User: Which surface of the target does this binder cover? The target is universal stress protein UspA from Flavobacteriaceae: MRTVLLPTDFSDNSYNAIKYALQLFKNSRTKFILLNTLYNADFIIYSSLYGVYKENSTKNLSRFLKKIEEEFPNKYHEFELVSTFKMLHEEIKDRVAEQSIDLIIMGTEGAQGGSELIFGTNTVHAIKVAKCPLLAIPAGATYKEPKNILFPNDLKLDFSEYDLWFLKRLVEQFESKVHILNVSFGRDLDENQEKSKAALQKCFDDYGYIFGRINRDSVMDALQEYQKQNPVEMLVMVKNKHTFIEKLLFSSLVHEVAYNVKIPFLVLPTENYKRHEG

The starting design is a 92-residue minibinder: DEELIKEFFRLYRELVEAFKKGRSGKEIRKIAREALKILVYIIKNGSEEAREKLKRLLEKYYENSDDDGEFFADNFLDAFENIRYYERLVEN

Folding the sequences together gives this model.
């Protein structure tokens, strides 16, 4: 039975991410952990008020669960409600270290005006500390079965050693086509990149895949252009040092960059992560 | 220019602290953009001595910091090799 962590601040964005998770796993035995964190860096919560804040959080989690059970009744799903004064990334780090969760699904903040994707600080922190798969759901994104998964890739990782086990599971479950997209920046592939490409294609030999190259000044421009001509329901990237994802996290903190990519974003860990099966 | 280097590292430390404490995205962005503007300025317009000092001090922070400090230091060090990328971040 798969265990999925669902952080919520009771916002519409967090509920949208929960709805996505419920639909993605509608046919799977899944335990969902609804997590509300009460930490606030700007305010001191006196110890005499801890009980009141925690009681309110628990009541709101219960109300949220009731709404979920009414809208998405499912005999395969179990729920746990957790309220904590830890920061979100502390709770994530602890649960990943205990190997008590398989996946994190969380909403992201939308940009002003509602047409852009931006990673909020909580999402950046979560991605930084997560050693399990994390799926970020942009504001306004609705569930679509991930039949087309876009995998932008600089081809610098050795995919003969790198286990894409979670992505392979999704591809098998949904019979997905993986679109491997290399952004060239005006250069040809070198020998190591050709080896990486061959290994990556071998991972998906038994499934459908497309390999493409596009020449653009930035990965985000390439992603936007590709989506204009190709249906894509999910974006996937591997978190590794000095990769596009690391620069994306930094840029999300520095600048409100307009990304016209409104699809779920799956971040895969760099190391093999295996929840205890017991 | 020594004053700019001092101000950069004051902002760097403030940035790391704000990030660790889970401060708002707007607050973190303000600090990060201000630090990055100084960094870009020193790289493009500073003396060779200032650039070398800044880089060496950043390398010390990279080597001696926890994961959060390392993350920011690493990205700031990348600016010495990829200045146009970081310049665009602060111009837009």
């Amino acid at each position: 039975m798969r265990t999925v962590l669902l952080p919520t601040d009771f916002s519409d964005n967090s509920y949208n991410a929960i709805k996505y998770a419920l639909q993605l796993f509608k046919n799977s035995r899944t335990k969902f952990i609804l997590l509300n964190t009460l930490y606030n860096a700007d305010f001191i919560i006196y110890s005499s008020l801890y009980g009141v804040y925690k009681e309110n959080s628990t009541k709101n989690l219960s109300r949220f669960l009731k709404k979920i059970e009414e809208e998405f009744p499912n005999k395969y799903h179990e729920f746990e409600l957790v309220s904590t004064f830890k920061m979100l990334h502390e709770e994530i780090k602890d649960r990943v270290a205990e190997q008590s969760i398989d996946l994190i699904i969380m909403g992201t903040e939308g940009a002003q005006g509602g047409s852009e994707l931006i990673f909020g600080t909580n999402t950046v922190h979560a991605i930084k500390v997560a050693k399990c798969p994390l799926l970020a759901i942009p504001a306004g994104a609705t569930y679509k079965e991930p039949k087309n998964i876009l995998f932008p890739n600089d081809l610098k990782l050795d995919f003969s050693e790198y286990d894409l086990w979670f992505l392979k599971r999704l591809v098998e479950q949904f019979e997905s086509k993986v679109h491997i997209l290399n952004v060239s920046f005006g250069r040809d592939l070198d020998e190591n990149q050709e080896k990486s490409k061959a290994a990556l294609q071998k991972c998906f030999d038994d499934y459908g895949y497309i390999f493409g190259r596009i020449n653009r000044d930035s990965v985000m421009d390439a992603l936007q252009e590709y989506q204009k001509q190709n249906p894509v329901e999910m974006l996937v990237m591997v978190k590794n040092k000095h990769t596009f994802i690391e620069k994306l996290l930094f840029s999300s903190l520095v600048h409100e960059v307009a990304y016209n990519v409104k699809i779920p974003f799956l971040v895969l860990p760099t190391e093999n992560y295996k929840r205890h099966e017991g | 220019d020594e004053e700019l280097i001092k101000e950069f590292f004051r902002l760097y430390r403030e940035l790391v602290e704000a990030f660790k404490k889970g401060r708002s995205g707007k607050e973190i962005r303000k600090i990060a953009r201000e630090a990055l503007k100084i960094l870009v300025y020193i790289i493009k317009n500073g003396s060779e001595e200032a650039r070398e000092k800044l880089k060496r001090l950043l390398e010390k922070y990279y080597e001696n910091s926890d994961d959060d400090g390392e993350f920011f230091a690493d990205n700031f060090l990348d600016a010495f090799e990829n200045i146009r990328y970081y310049e665009r971040l602060v111009e837009n």

Reply: It mainly covers two helical stretches of the target, Thr121 to Lys128 and Lys247 to Val254, and nearby loops. Every structure and binding outcome here is computed by a model, not measured.

User: The binder's Asn75, in helix 4, rests against target Phe250. What does asparagine 75 to glycine do to the strength of the complex?

Reply: It is predicted to strengthen it, so this becomes the running best. Gly75 only grazes Phe250, but binder Tyr85 gains a hydrogen bond to target Ser251, and binder Leu89 reaches Val254 and His255. Removing the side chain may let helix 5 settle closer.

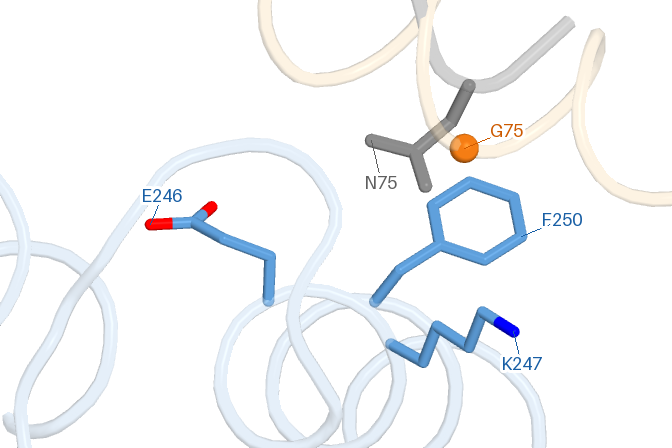
Asparagine 75 to glycine near Lys247 and Phe250, with the old side chain gray, the new orange and target residues blue. In every panel, a dashed line is a polar contact in that particular model; the text counts only contacts that most of the models share.

User: Binder Arg29, in helix 2, lies against target Val254, His255 and Glu256, while binder Asp74 hydrogen-bonds to His242. Would arginine 29 to glutamate with aspartate 74 to asparagine tighten the grip?

Reply: No, the predicted grip is far weaker, and no reliable pose emerges. Glu29 may repel target Glu256, but neither edit is isolated.

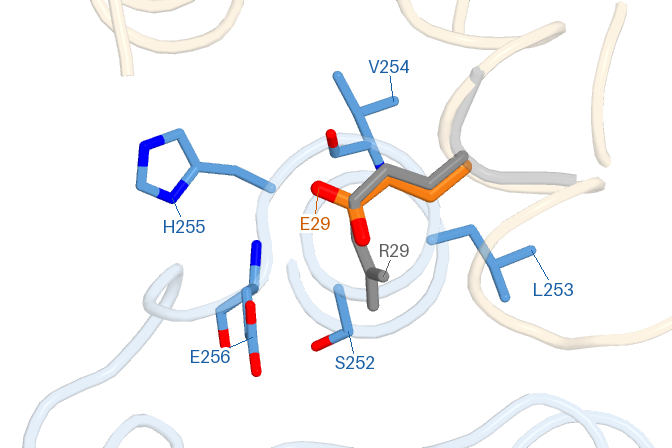
Arginine 29 to glutamate, overlaid on the earlier pose near Val254, His255 and Glu256.

User: Binder Phe71 contacts target Lys128, Leu249, Phe250 and Leu253, and Tyr85 bonds to Ser251. Explain what phenylalanine 71 to aspartate with tyrosine 85 to serine does to binding.

Reply: The pair greatly impairs predicted binding. Asp71 forms salt bridges with target Lys128 and Lys241, but sits near negative Glu246 and leaves the hydrophobic patch. Ser85 holds no lasting contact. Either loss could matter.

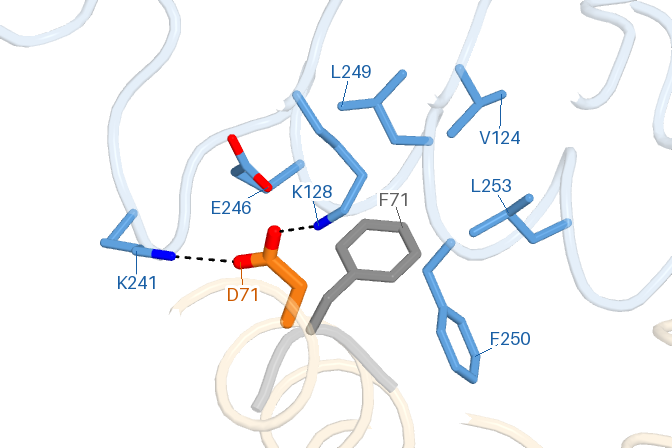
Phenylalanine 71 to aspartate near Lys128, Lys241, Glu246 and Phe250.

User: Binder Asp74 bonds to target His242. How does aspartate 74 to phenylalanine affect the complex?

Reply: The modelled complex is much weaker, with no trustworthy pose. A bulky, oily ring probably suits this polar spot poorly.

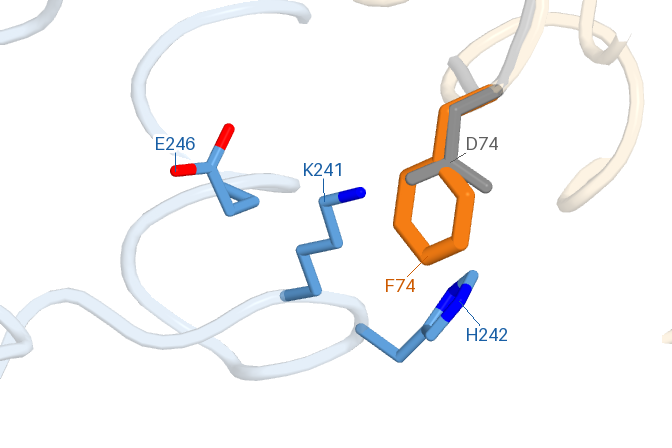
Aspartate 74 to phenylalanine, overlaid on the earlier pose near Lys241, His242 and Glu246.

User: Would phenylalanine 71 to asparagine, replacing the binder's ring beside target Leu249, Phe250 and Leu253, strengthen the hold?

Reply: No, the predicted hold weakens sharply and the placement becomes uncertain. A small polar amide likely cannot cover that hydrophobic patch.

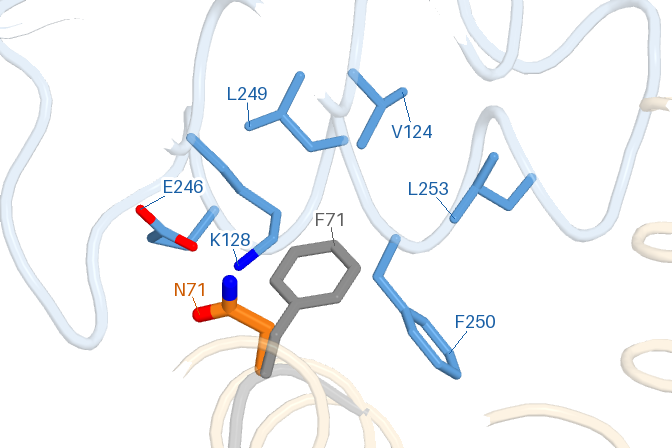
Phenylalanine 71 to asparagine, overlaid on the earlier pose near Leu249, Phe250 and Leu253.

User: At that same patch, explain what phenylalanine 71 to tyrosine does.

Reply: It severely impairs computed binding. Tyr71 keeps target Lys128 and Leu253 but loses Leu249 and Phe250, and binder Ile28 leaves Leu253. Even an added hydroxyl seems to spoil the fit.

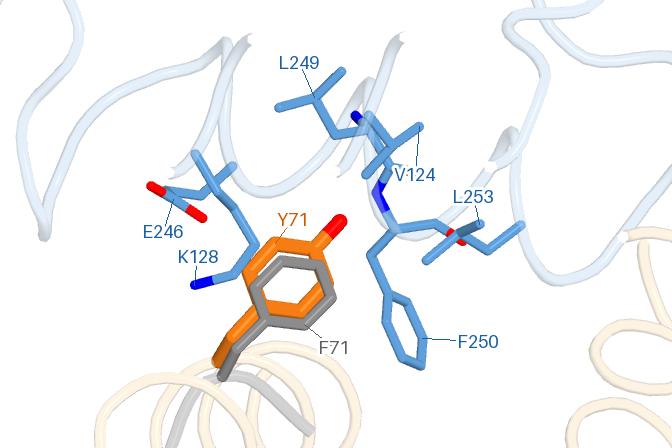
Phenylalanine 71 to tyrosine near Lys128, Leu249, Phe250 and Leu253.

User: The binder's terminal Asn92 just brushes target His255. What does asparagine 92 to glutamine do to binding strength?

Reply: Predicted strength falls steeply. Gln92 settles against His255, but binder Ile28 loses target Leu253, Arg33 loses its bond to Val254's backbone, and Leu89 leaves Val254. Why so mild an edit spreads so far is unclear.

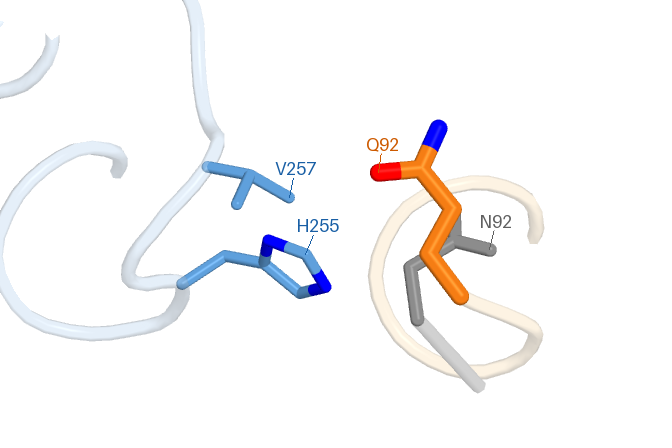
Asparagine 92 to glutamine near His255 and Val257.

User: Binder Phe19, in helix 1, nestles against target Val124, His125, Lys128 and Leu253. Would phenylalanine 19 to leucine improve the grip?

Reply: No, the expected grip is far weaker. Leu19 touches only target Thr121 and His125, and binder Lys21 loses its backbone bond to target Tyr39, although Leu89 gains Ala258. Leucine is probably too small to span the site.

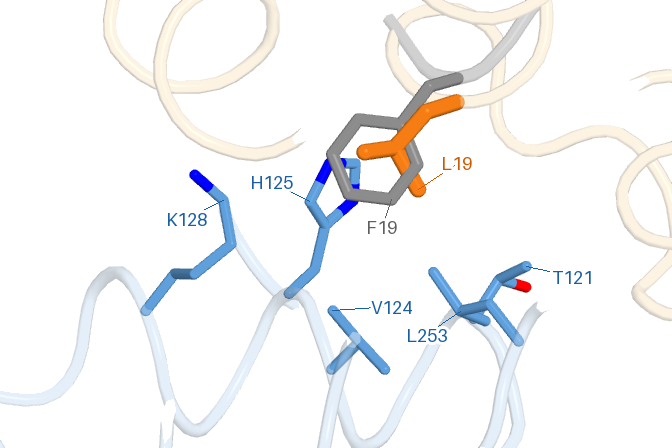
Phenylalanine 19 to leucine near Thr121, Val124, His125, Lys128 and Leu253.

User: Binder Gly25, in helix 2, hardly meets target Thr121. Explain what glycine 25 to serine does to binding.

Reply: It enhances predicted binding and joins Gly75 in the running best. Ser25 hydrogen-bonds to target Glu109 and Thr121, including the latter's backbone, and binder Arg29 gains a bond to Ser252's backbone. The small hydroxyl apparently reaches polar partners that glycine cannot.

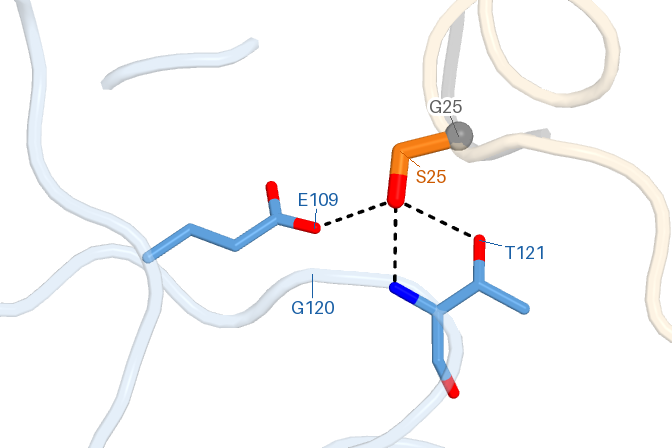
Glycine 25 to serine near Glu109, Gly120 and Thr121.

User: Binder Asp74 bonds to target His242, and Gly75 skims Phe250. What does aspartate 74 to histidine with glycine 75 to serine do to the complex?

Reply: Nothing notable to its predicted strength, so the running best stays. His74 bonds to target Glu246 and Ser75 rests on Phe250, but binder Arg29 loses Ser252, Ala32 loses Val254 and Phe71 loses Leu253. Gains and losses may cancel.

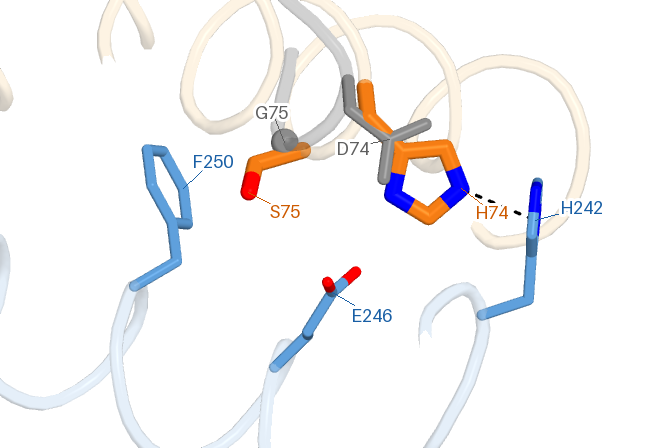
Aspartate 74 to histidine and glycine 75 to serine near His242, Glu246 and Phe250.

User: Binder Arg29 bonds to target Ser252's backbone and lies along Val254 to Glu256. Binder Tyr85 touches Lys247 and bonds to Ser251. Would arginine 29 to histidine with tyrosine 85 to phenylalanine strengthen the grip?

Reply: No, the modelled grip weakens. His29 contacts only target Leu253, bonding to its backbone, and Phe85 keeps its packing but cannot bond to Ser251. Shorter reach, the missing hydroxyl or both could be responsible.

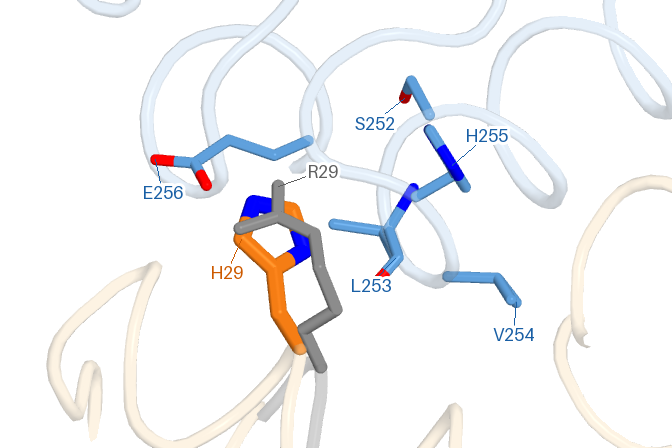
Arginine 29 to histidine near Ser252, Leu253 and Glu256.

User: Binder Phe19 covers the target around Val124 and Leu253, and binder Asp68 forms a salt bridge with Lys128. Explain what phenylalanine 19 to histidine with aspartate 68 to glutamine does.

Reply: Predicted binding suffers badly, and no dependable pose remains. The ring turns polar and the charge pair disappears, but their effects cannot be separated.

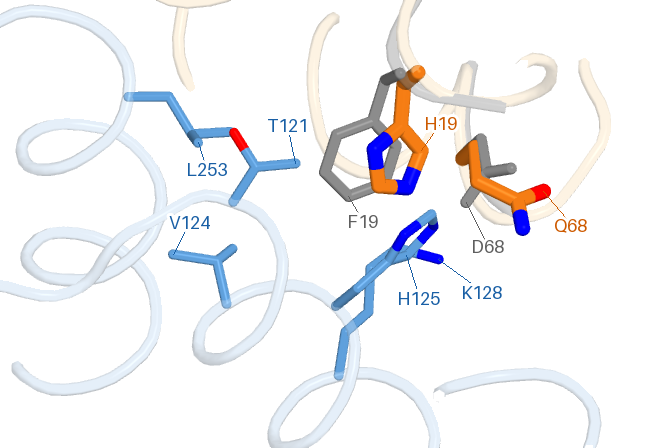
Phenylalanine 19 to histidine and aspartate 68 to glutamine, overlaid on the earlier pose near Val124, His125 and Lys128.

User: Binder Ala50, in helix 3, has no stable target contact. What does alanine 50 to serine do to the complex?

Reply: It is predicted to weaken it greatly. Ser50 also stays off the target, yet binder Tyr85 loses Lys247 and Leu89 loses Ser251 and Val254, despite gains by Tyr62 and Asp78. Serine might unsettle the fold, but the contacts give no direct explanation.

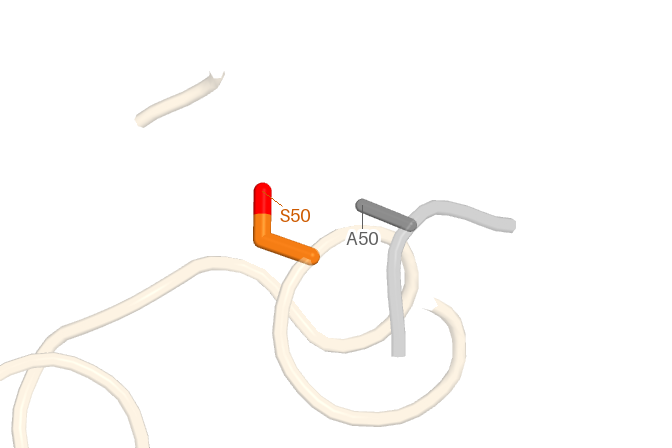
Alanine 50 to serine, with no target residue close enough to draw.

User: Binder Leu36, in helix 2, touches target Val254, and Asp74 bonds to His242. Would leucine 36 to methionine with aspartate 74 to serine tighten the hold?

Reply: Yes, predicted binding strengthens, and both edits enter the running best. Met36 reaches target Phe250, while Ser74 scarcely touches His242, which binder Tyr62 now bonds to. Binder Arg29 gains a salt bridge with Glu109. Flexible methionine may suit the hydrophobic patch, but neither edit can be credited alone.

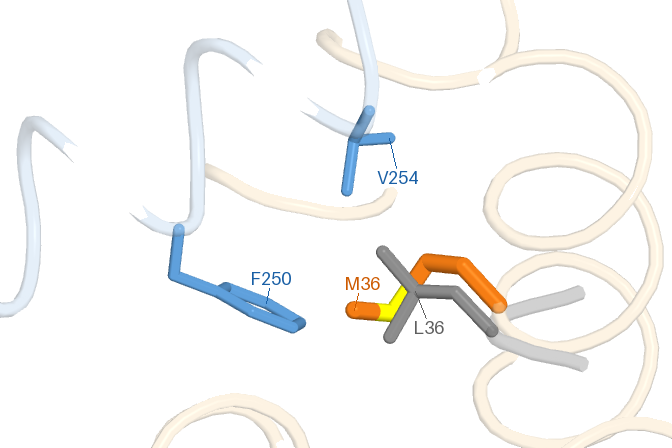
Leucine 36 to methionine near Phe250 and Val254.

User: Binder Arg29 now pairs with target Glu109 and Glu256 and bonds to the backbones of Phe119 and Ser252. Explain what arginine 29 to lysine does.

Reply: It impairs computed binding. Lys29 rests against target Leu253 and Glu256 without those salt bridges or hydrogen bonds. Charge alone seems insufficient, probably because arginine's branched tip can engage several partners at once.

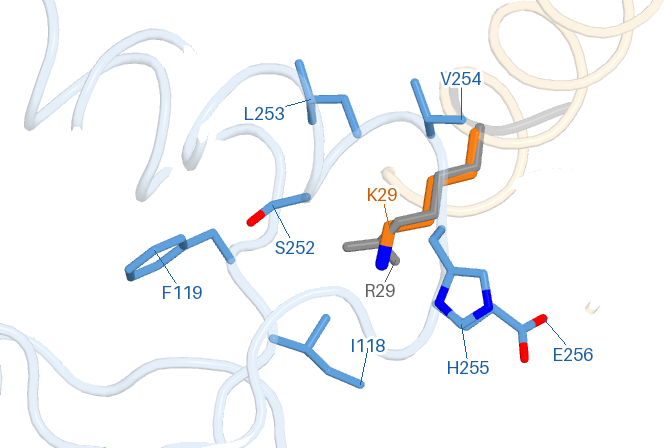
Arginine 29 to lysine near Phe119, Ser252, Leu253 and Glu256.

User: Which design is best overall, and what does this target want?

Reply: The best carries Ser25, Met36, Ser74 and Gly75, and is predicted to bind far better than the start, with a confidently modelled interface: DEELIKEFFRLYRELVEAFKKGRSSKEIRKIAREAMKILVYIIKNGSEEAREKLKRLLEKYYENSDDDGEFFASGFLDAFENIRYYERLVEN

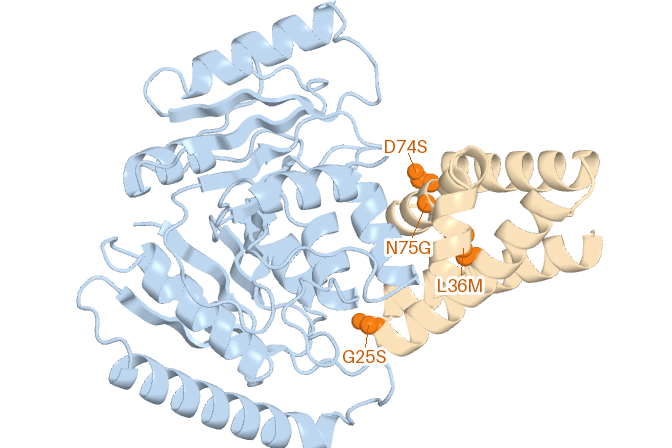
The final complex, with the target pale blue, the binder pale orange and changed side chains as orange spheres.

The predictions favor hydrophobic cover for target Val124, Leu249, Phe250 and Leu253, with phenylalanine at binder positions 19 and 71, supported by Phe72, Phe76, Tyr86 and Met36. Around that core, they favor binder Ser25 for target Glu109 and Thr121, and Arg29 for the glutamates and exposed backbone. Small residues suit binder positions 74 and 75. The best design also keeps binder Asp68 paired with target Lys128 and Tyr85 bonded to Ser251, though neither is tested alone.

The predictions disfavor shrinking Phe19, adding polarity at 71, replacing Arg29 or placing phenylalanine at 74. Even mild edits at binder Ala50 and Asn92 are predicted to be costly.